Substitutions in an antibody Fv against the antitoxin PezA

This site on the bacterial antitoxin PezA posed a problem of mixed charge. Its helices placed glutamates beside leucines, while an adjoining loop ran from a pair of aspartates into alternating prolines and arginines. A binder had to accommodate acidic, basic and nonpolar surfaces close together.

Target sequence: MLSKELFGQRIRELRLARKETQPVLAELLGVGKSQISEMENGNHTTSAERIVLLCEHYKVSADYLLGLTDDPRPRRIKEG

Starting Fv: VH: EVKLVESGGGLVKPGGSLKLSCTASGIKVKLAYMSWVRQIPEKRLEWVASINTKGKIYYPDSVKGRFTISRDNVRNILYLQMSSLRSEDTALYYCARFPLEHYWGQGTLVTVSS VL: DIVMTQAAFSNPVTLGTSASISCRSTKSLLDDKGYILLYWYLQKPGQSPQLLIYQDGKRASGVPDRFSSSGSGTDFTLRISRVEAEDVGVYYCAQITLSSITFGGGTKLEIK

Computed backbone of the complex, before any changes:
Amino acid sequence: MLSKELFGQRIRELRLARKETQPVLAELLGVGKSQISEMENGNHTTSAERIVLLCEHYKVSADYLLGLTDDPRPRRIKEG
Amino acid sequence: EVKLVESGGGLVKPGGSLKLSCTASGIKVKLAYMSWVRQIPEKRLEWVASINTKGKIYYPDSVKGRFTISRDNVRNILYLQMSSLRSEDTALYYCARFPLEHYWGQGTLVTVSS
Amino acid sequence: DIVMTQAAFSNPVTLGTSASISCRSTKSLLDDKGYILLYWYLQKPGQSPQLLIYQDGKRASGVPDRFSSSGSGTDFTLRISRVEAEDVGVYYCAQITLSSITFGGGTKLEIK
């Protein structure tokens, strides 16, 4: 089962590690500042499209954000 | 801001027991991969226990059977219960969070001496 | 089990010059996702360990670019260019996995 609380804490930690404000993340995801606060507090998750944006921005796997692993690292794709 | 504060260290005789606490703020311990790491003064760092976000627990052989990591998710405290203490357990014990962001407490000193 | 080996002391260095600190592991640190699980810490006197380098030589937030890590497989080097007085301390290499953590013995950096 998806943990909204774990999702929120992981997003908040990633944002704070980059010293980003909530409005910066809100602009990235195309949402209001209050939606970032609700997400980080564990009240809501976000859409699949926005999860991809978060993964690309923070360089973490979707499995990590979804709580399926404690390993944040995406698998490297070797292309010949 | 993430802050980890250890307590509960002190002087204990060989064979004795001691329970260390790590009070966390800025993160919830139930949602983090938490560890205890000890340091013998001016010597190596040694990992002694971890608990992951699913509650799975890991120990090195050096402490397995003698040390127990646990947490109180309501009070947001990580514990290390130590028993059958030996002189080689004398160390500064750190509470730490890995692997994405690395946070360390200041450490609490455990001295095992006759 | 993996063993991480470091010399206890570096050769003393002159301020402003370069220093190198070696770390060797008994097994490859390359994991099944293609990452090198090597971490470098600095512990200054009286302080907790401070992360310098993580995964594949990435610098932690706030760490100057004069710190870099190189190597692969089982042999790794932390390089410090333009050594400053604040760089004095003990440098630890480490492997951190989801199930175990192993530290090297530490290398003390000394200034001439």
């Amino acid at each position: 089962m998806l943990s909204k609380e774990l999702f929120g804490q992981r997003i908040r930690e990633l944002r704070l590690a980059r010293k980003e404000t909530q409005p910066v993340l809100a602009e990235l995801l195309g949402v209001g500042k209050s939606q970032i606060s609700e997400m980080e507090n564990g009240n809501h998750t976000t859409s699949a499209e926005r999860i991809v944006l978060l993964c690309e921005h923070y360089k973490v796997s979707a499995d990590y954000l979804l709580g399926l692993t404690d390993d944040p690292r995406p698998r490297r794709i070797k292309e010949g | 801001e993430v802050k980890l504060v250890e307590s509960g260290g002190g002087l204990v005789k060989p064979g004795g027991s001691l329970k260390l606490s790590c009070t966390a703020s800025g993160i919830k311990v139930k949602l983090a991969y938490m560890s205890w790491v000890r340091q013998i003064p001016e010597k190596r760092l040694e990992w002694v226990a971890s608990i992951n976000t699913k509650g799975k627990i890991y120990y090195p052989d050096s402490v397995k059977g003698r040390f127990t990591i646990s947490r109180d998710n309501v009070r947001n405290i990580l514990y290390l219960q130590m028993s059958s203490l030996r002189s080689e357990d004398t160390a500064l014990y750190y509470c730490a969070r890995f692997p994405l962001e690395h946070y360390w407490g200041q450490g609490t000193l455990v001295t095992v001496s006759s | 089990d993996i063993v991480m080996t470091q010399a206890a002391f570096s050769n003393p260095v002159t301020l402003g010059t370069s220093a190198s600190i070696s770390c060797r592991s008994t097994k490859s640190l390359l994991d099944d996702k293609g990452y090198i699980l090597l971490y470098w810490y600095l512990q200054k006197p009286g302080q907790s360990p401070q992360l310098l380098i993580y995964q594949d030589g990435k610098r932690a937030s706030g760490v100057p670019d004069r710190f870099s890590s190189s190597g692969s497989g089982t042999d790794f080097t932390l390089r410090i260019s333009r050594v400053e007085a604040e760089d004095v301390g003990v440098y630890y290499c480490a492997q951190i996995t989801l199930s175990s953590i192993t530290f090297g013995g530490g290398t003390k950096l000394e200034i001439k």

Every structure and every verdict on binding here came from computation, not measurement. The prefixes H: and L: mark the binder's heavy and light chains, and unprefixed residues belong to PezA. Numbering runs sequentially along each chain and follows no antibody scheme.

In the starting model, the heavy chain covered the helices. H:Lys28 and H:Lys30 formed salt bridges with Glu5, H:Arg97 paired with Glu13, and H:Leu31 and H:Leu100 supplied nonpolar contact. H:Tyr33, H:Thr53 and L:Leu98 gathered around Asp70, while the light chain's CDR-L1 and CDR-L2 followed the target loop out to Arg76. Each trial was built on the current lead, initially this Fv, and compared with it.

Trial 1. H:Y103H left predicted binding essentially unchanged. The CDR-H3 tyrosine had only grazed Glu13, and histidine made no persistent contact with PezA, so little seemed to depend on this side chain. The starting Fv remained the current lead.

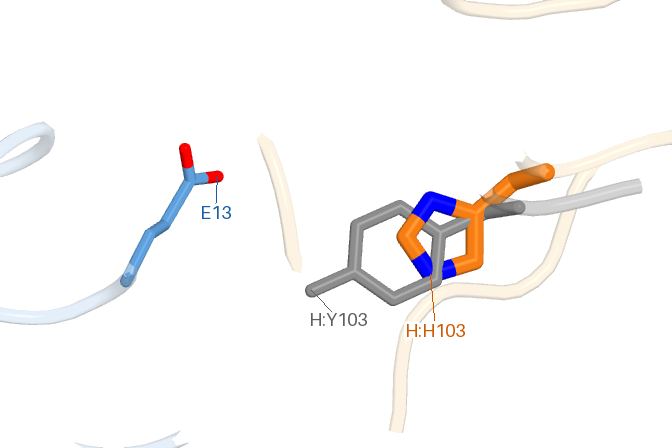
H:Y103H near Glu13, with the old side chain in gray, the new one in orange and the target in blue. Here and below, any dashes link polar atoms that lie close in one sampled model; a bond that most other predictions lack is treated as absent in the text.

Trial 2. H:N52S ranked higher and became the current lead. Asparagine and serine at this CDR-H2 position both lay at the fringe of Asp70, so the contacts did not explain the gain. A smaller side chain may have fitted more easily beside H:Thr53, which hydrogen-bonded to that aspartate.

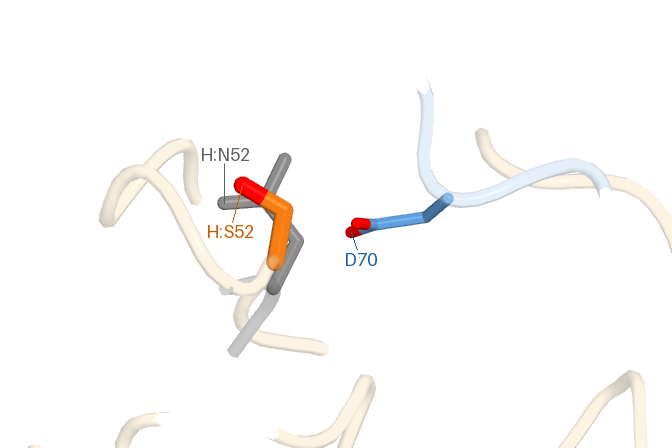
H:N52S beside target Asp70.

Trial 3. H:Y103D/L:L98S was predicted to destabilize the complex and was dropped. L:Leu98 in CDR-L3 had rested against Asp70 and Asp71, and H:Tyr103 had skimmed Glu13, but neither replacement held a contact. The backbone hydrogen bond from H:Lys28 to Gln9 also disappeared, as did the packing of H:Glu101 against Ala17. Losing the leucine was a plausible cause, although the two substitutions were not separated.

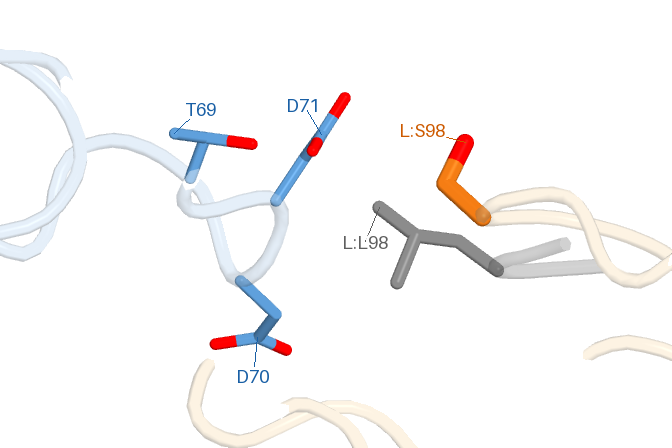
L:L98S with target Thr69, Asp70 and Asp71.

Trial 4. With H:P99W, computed binding went up. Proline in CDR-H3 had scarcely reached Asp70 and Pro72, whereas tryptophan lay against Asp71 and Pro72. Aromatic rings pack well against proline, and this added surface probably outweighed losses elsewhere: H:Leu100 exchanged Tyr64 for Glu13, H:Lys28 lost its backbone hydrogen bond to Gln9, and H:Glu101 eased away from Ala17. The tryptophan was carried forward.

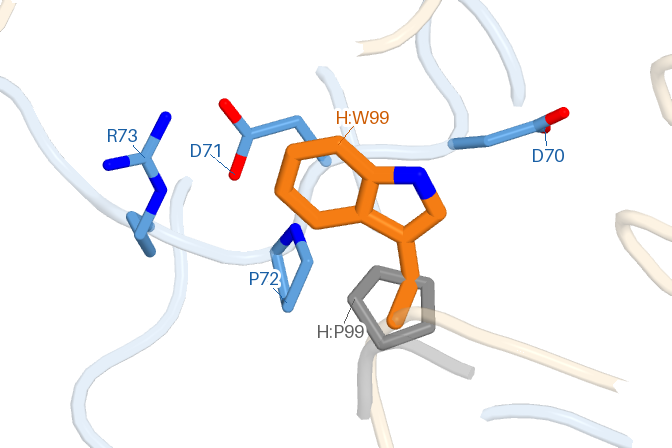
H:P99W and the target loop from Asp70 to Arg73.

Trial 5. H:W99R scored far below the current lead. Like the original proline, arginine made only glancing contact with Asp70 and Pro72. H:Leu100 regained Tyr64 and H:Glu101 regained Ala17, but this did not compensate. The position appeared to reward a broad ring more than length or positive charge, despite the nearby aspartates, and tryptophan stayed.

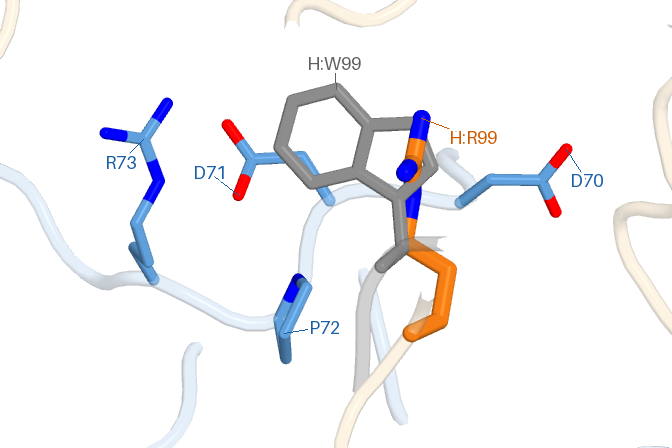
H:W99R with target Asp70, Asp71, Pro72 and Arg73.

Trial 6. Predicted binding was weaker with H:S52K, so serine was retained. Lysine formed no salt bridge with Asp70 and remained as marginal a contact as serine. The contacts again gave no explanation, though serine's advantage over both asparagine and lysine suggested limited room.

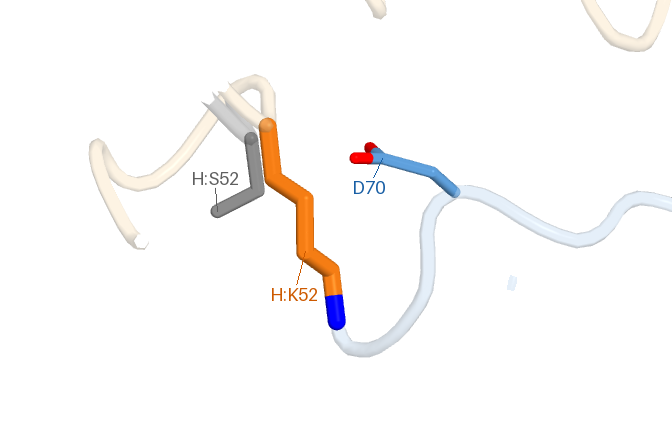
H:S52K next to target Asp70.

Trial 7. L:L37N was predicted to stabilize the complex and joined the current lead. Leucine in CDR-L1 had merely brushed Arg73, while asparagine hydrogen-bonded to it. An amide oxygen can accept a hydrogen bond from arginine, so the gain likely came from supplying a polar partner with little change in size.

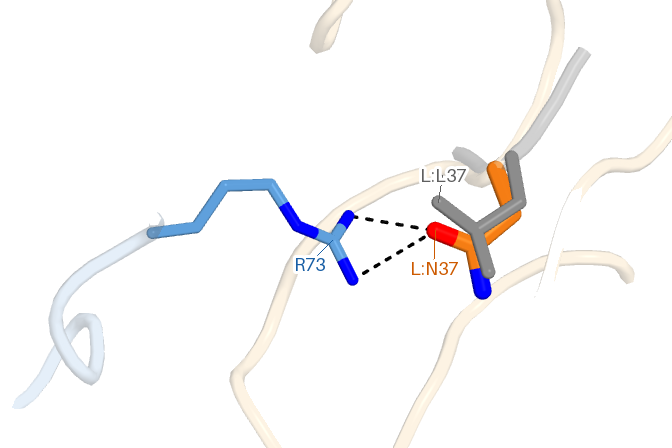
L:L37N alongside target Arg73.

Trial 8. H:Y33N ranked lower and was set aside. The CDR-H1 tyrosine had packed against Asp70, which the shorter asparagine hardly reached. Covering the aspartate seemed to matter more here than placing a small polar group near it.

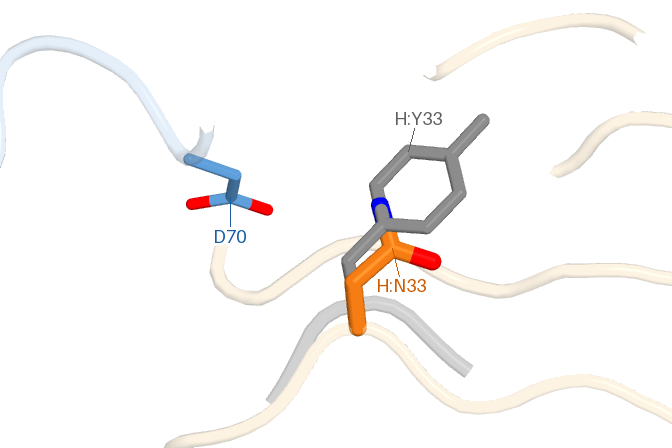
H:Y33N near target Asp70.

Trial 9. Computed binding went down with L:L98D. The leucine's packing against Asp70 and Asp71 gave way to a carboxylate close to Asp71. Lost contact and repulsion between like charges probably both contributed, in keeping with the decline when serine occupied this position in trial 3. Leucine was kept.

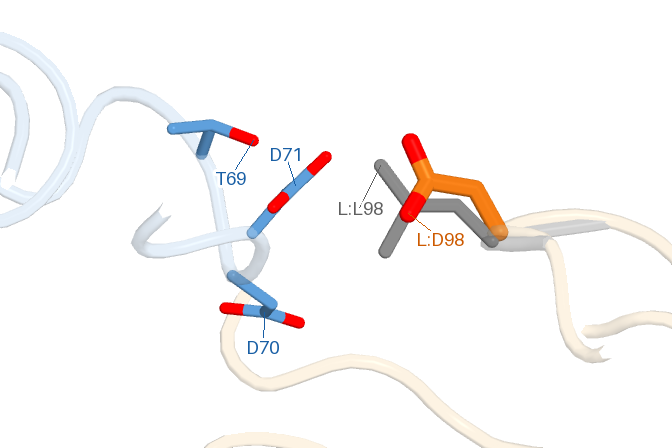
L:L98D beside target Thr69, Asp70 and Asp71.

Trial 10. L:D56S scored about level with the current lead and was not adopted. The CDR-L2 aspartate had formed a salt bridge with Arg76, and serine had no lasting contact with the target. The bridge apparently added little, perhaps because the attraction only just repaid the cost of taking water away from both charges.

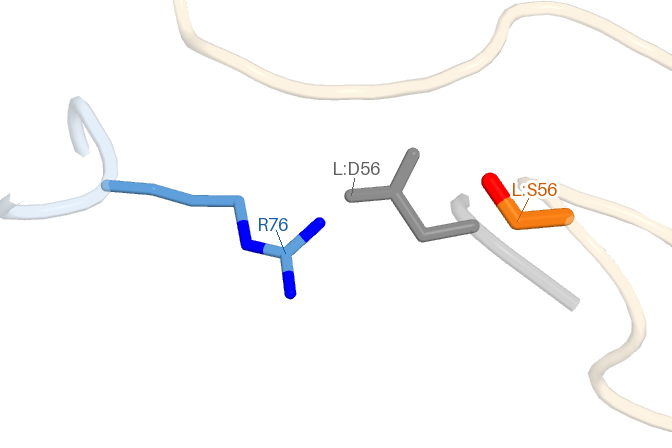
L:D56S with target Arg76.

Trial 11. H:E101R/L:K33Y made no appreciable difference to predicted binding. In CDR-L1, tyrosine gave up the lysine's salt bridge with Asp71 but preserved its packing against Arg75 and its backbone-to-backbone hydrogen bond with Arg76. In CDR-H3, glutamate had lightly touched Ala17, and arginine was similarly peripheral to Glu13 and Ala17. Both substitutions could have been neutral, or their effects could have cancelled. The current lead stood.

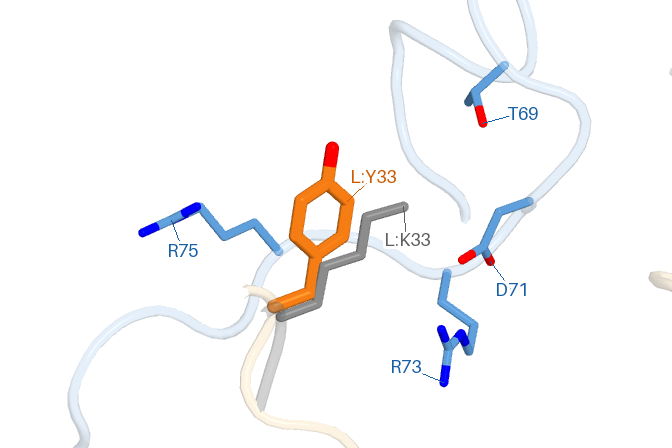
L:K33Y among target Thr69, Asp71, Arg73 and Arg75.

Trial 12. H:L100Y/H:E101R scored above the current lead, and both substitutions were carried forward. H:Tyr100 maintained the leucine's packing against Glu13 and Leu14 and added a hydrogen bond to the Glu13 backbone. H:Arg101, like the glutamate before it, only grazed Ala17. The new bond made tyrosine the likelier contributor, but it was never tried alone, so the gain belonged to the pair.

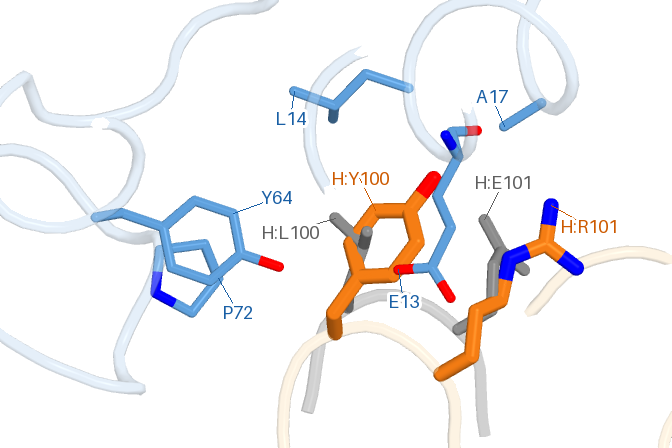
H:L100Y/H:E101R with target Glu13, Leu14, Ala17, Tyr64 and Pro72.

Trial 13. After L:D56E, the ranking hardly moved. Glutamate preserved the salt bridge with Arg76, while elsewhere L:Asp31 came close to the like charge of Asp71. Together with the serine result, this suggested a tolerant position where neither reach nor charge was decisive. Aspartate remained in place.

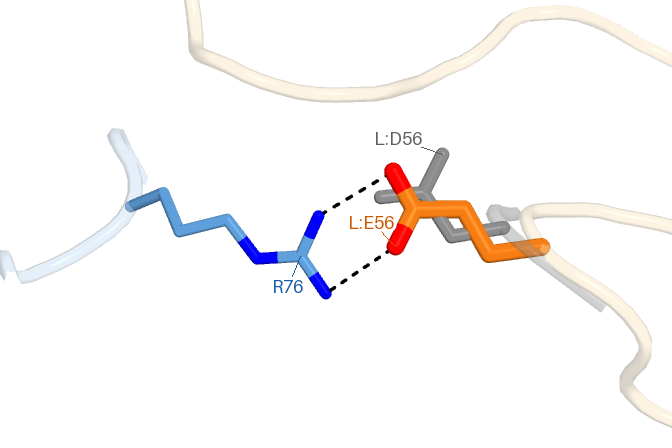
L:D56E near target Arg76.

Trial 14. L:D32Q left computed binding about where it was and was not retained. Both residues hydrogen-bonded to Arg75 through their own backbone, which could explain why the side chain mattered little at this CDR-L1 position. A new hydrogen bond from L:Lys33 to the Arg73 backbone brought no evident net benefit.

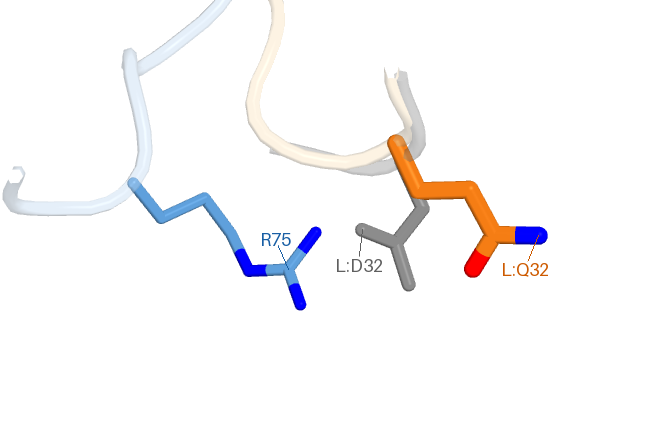
L:D32Q beside target Arg75.

Trial 15. With L:Y35D, predicted binding was much weaker. The CDR-L1 tyrosine had spanned Arg73, Pro74 and Arg76 and hydrogen-bonded to the Pro74 backbone, whereas aspartate offered only a salt bridge with Arg73. Although L:Lys33 gained packing against Arg73, H:Trp99 lost it, and the backbone hydrogen bonds from L:Asp32 to Arg75 and from L:Lys33 to Arg76 broke. The ring appeared to seat this stretch of target loop in a way that complementary charge could not. Tyrosine stayed.

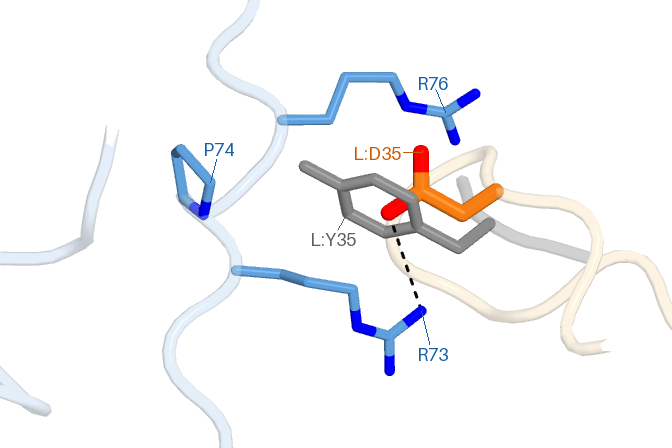
L:Y35D with target Arg73, Pro74 and Arg76.

Trial 16. H:R97Y ranked far lower and was discarded. The salt bridge from this CDR-H3 arginine to Glu13 was replaced by a faint tyrosine contact. H:Tyr100 also lost its packing and hydrogen bond with Glu13, and H:Thr53 separated from Leu6. New contacts from H:Ile27 and H:Lys28 to Gln9, and from H:Lys54 to the Gly67 backbone, did not make up the difference. Arginine probably both balanced the glutamate's charge and helped hold the helix against H:Tyr100.

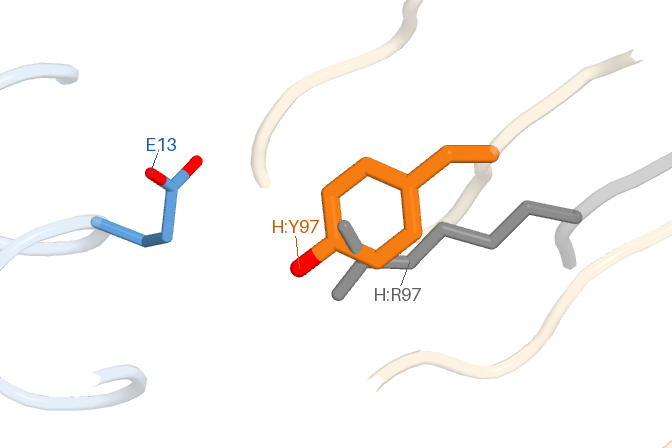
H:R97Y next to target Glu13.

Trial 17. H:R97S/L:N37Y was predicted to destabilize the complex severely, and neither substitution was kept. Serine lost the bridge to Glu13, while L:Tyr37 traded the asparagine's hydrogen bond to Arg73 for packing against Arg73 and Pro74. The Fv shifted on the target: H:Tyr100 left Glu13 for Val60 and Tyr64, H:Trp99 lost Asp71, and H:Lys54 reached the Gly67 backbone. Given trial 16, removal of the arginine could account for the decline, leaving the effect of L:Tyr37 unresolved.

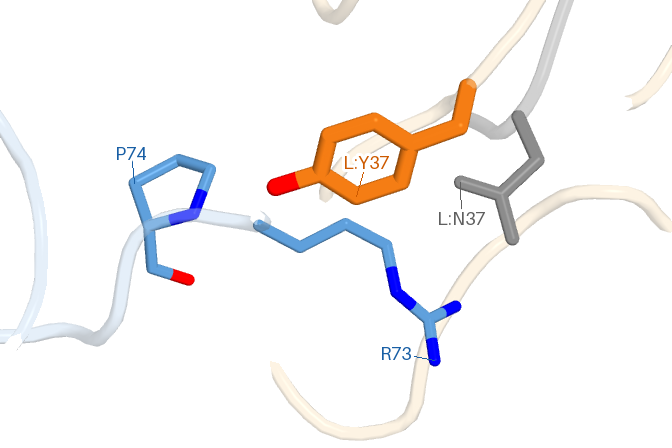
L:N37Y near target Arg73 and Pro74, with the previous binder superimposed on the new pose.

Trial 18. H:Y33L ranked on a par with the current lead, which was left unchanged. Leucine lay against Asp70 as tyrosine had, while elsewhere L:Lys58 approached the like charge of Arg76. Read alongside the asparagine result, this suggested that the position needed nonpolar bulk, with no particular need for a ring or hydroxyl.

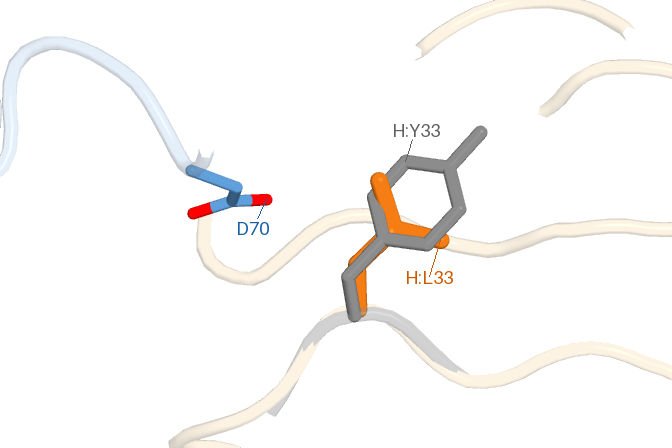
H:Y33L alongside target Asp70.

The best design overall was the one from trial 12, carrying H:N52S/H:P99W/H:L100Y/H:E101R/L:L37N. It ranked far above the starting Fv, and its interface was predicted with confidence.

Final Fv: VH: EVKLVESGGGLVKPGGSLKLSCTASGIKVKLAYMSWVRQIPEKRLEWVASISTKGKIYYPDSVKGRFTISRDNVRNILYLQMSSLRSEDTALYYCARFWYRHYWGQGTLVTVSS VL: DIVMTQAAFSNPVTLGTSASISCRSTKSLLDDKGYINLYWYLQKPGQSPQLLIYQDGKRASGVPDRFSSSGSGTDFTLRISRVEAEDVGVYYCAQITLSSITFGGGTKLEIK

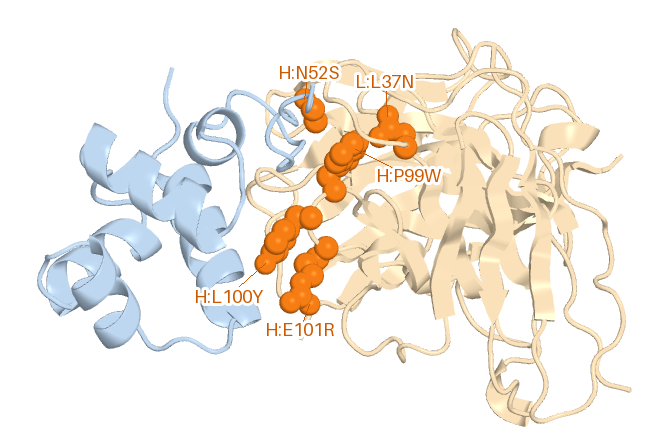
The whole final complex, with PezA in pale blue, the Fv in pale orange and side chains that differ from the start as orange spheres.

On the helical side of PezA, the predictions favored arginine at H:97 to pair with Glu13. They also favored tyrosine at H:100, packed against Glu13 and Leu14, though this was tested only together with H:Arg101. Along the target loop they favored aromatic surface, with tryptophan at H:99 against Asp71 through Arg73 and tyrosine at L:35 across Arg73, Pro74 and Arg76. Asparagine at L:37 supplied a hydrogen bond to Arg73. Around Asp70, the preferred side chains were a small serine at H:52, tyrosine or leucine at H:33, and leucine at L:98. The contacts of H:Lys28 and H:Lys30 with Glu5, H:Leu31 with the helix and H:Thr53 with Asp70 persisted, but those positions were never varied.

The predictions argued against removing H:Arg97, shortening H:33 to a small polar residue, or exchanging packed side chains for charged ones at H:99, L:35 or L:98, even where an opposite charge lay nearby. The single substitutions tried at L:32, L:56 and H:103 were tolerated without gain. Charged as this site was, modelled binding appeared to rest chiefly on close packing, a few well-placed hydrogen bonds and the salt bridge to Glu13.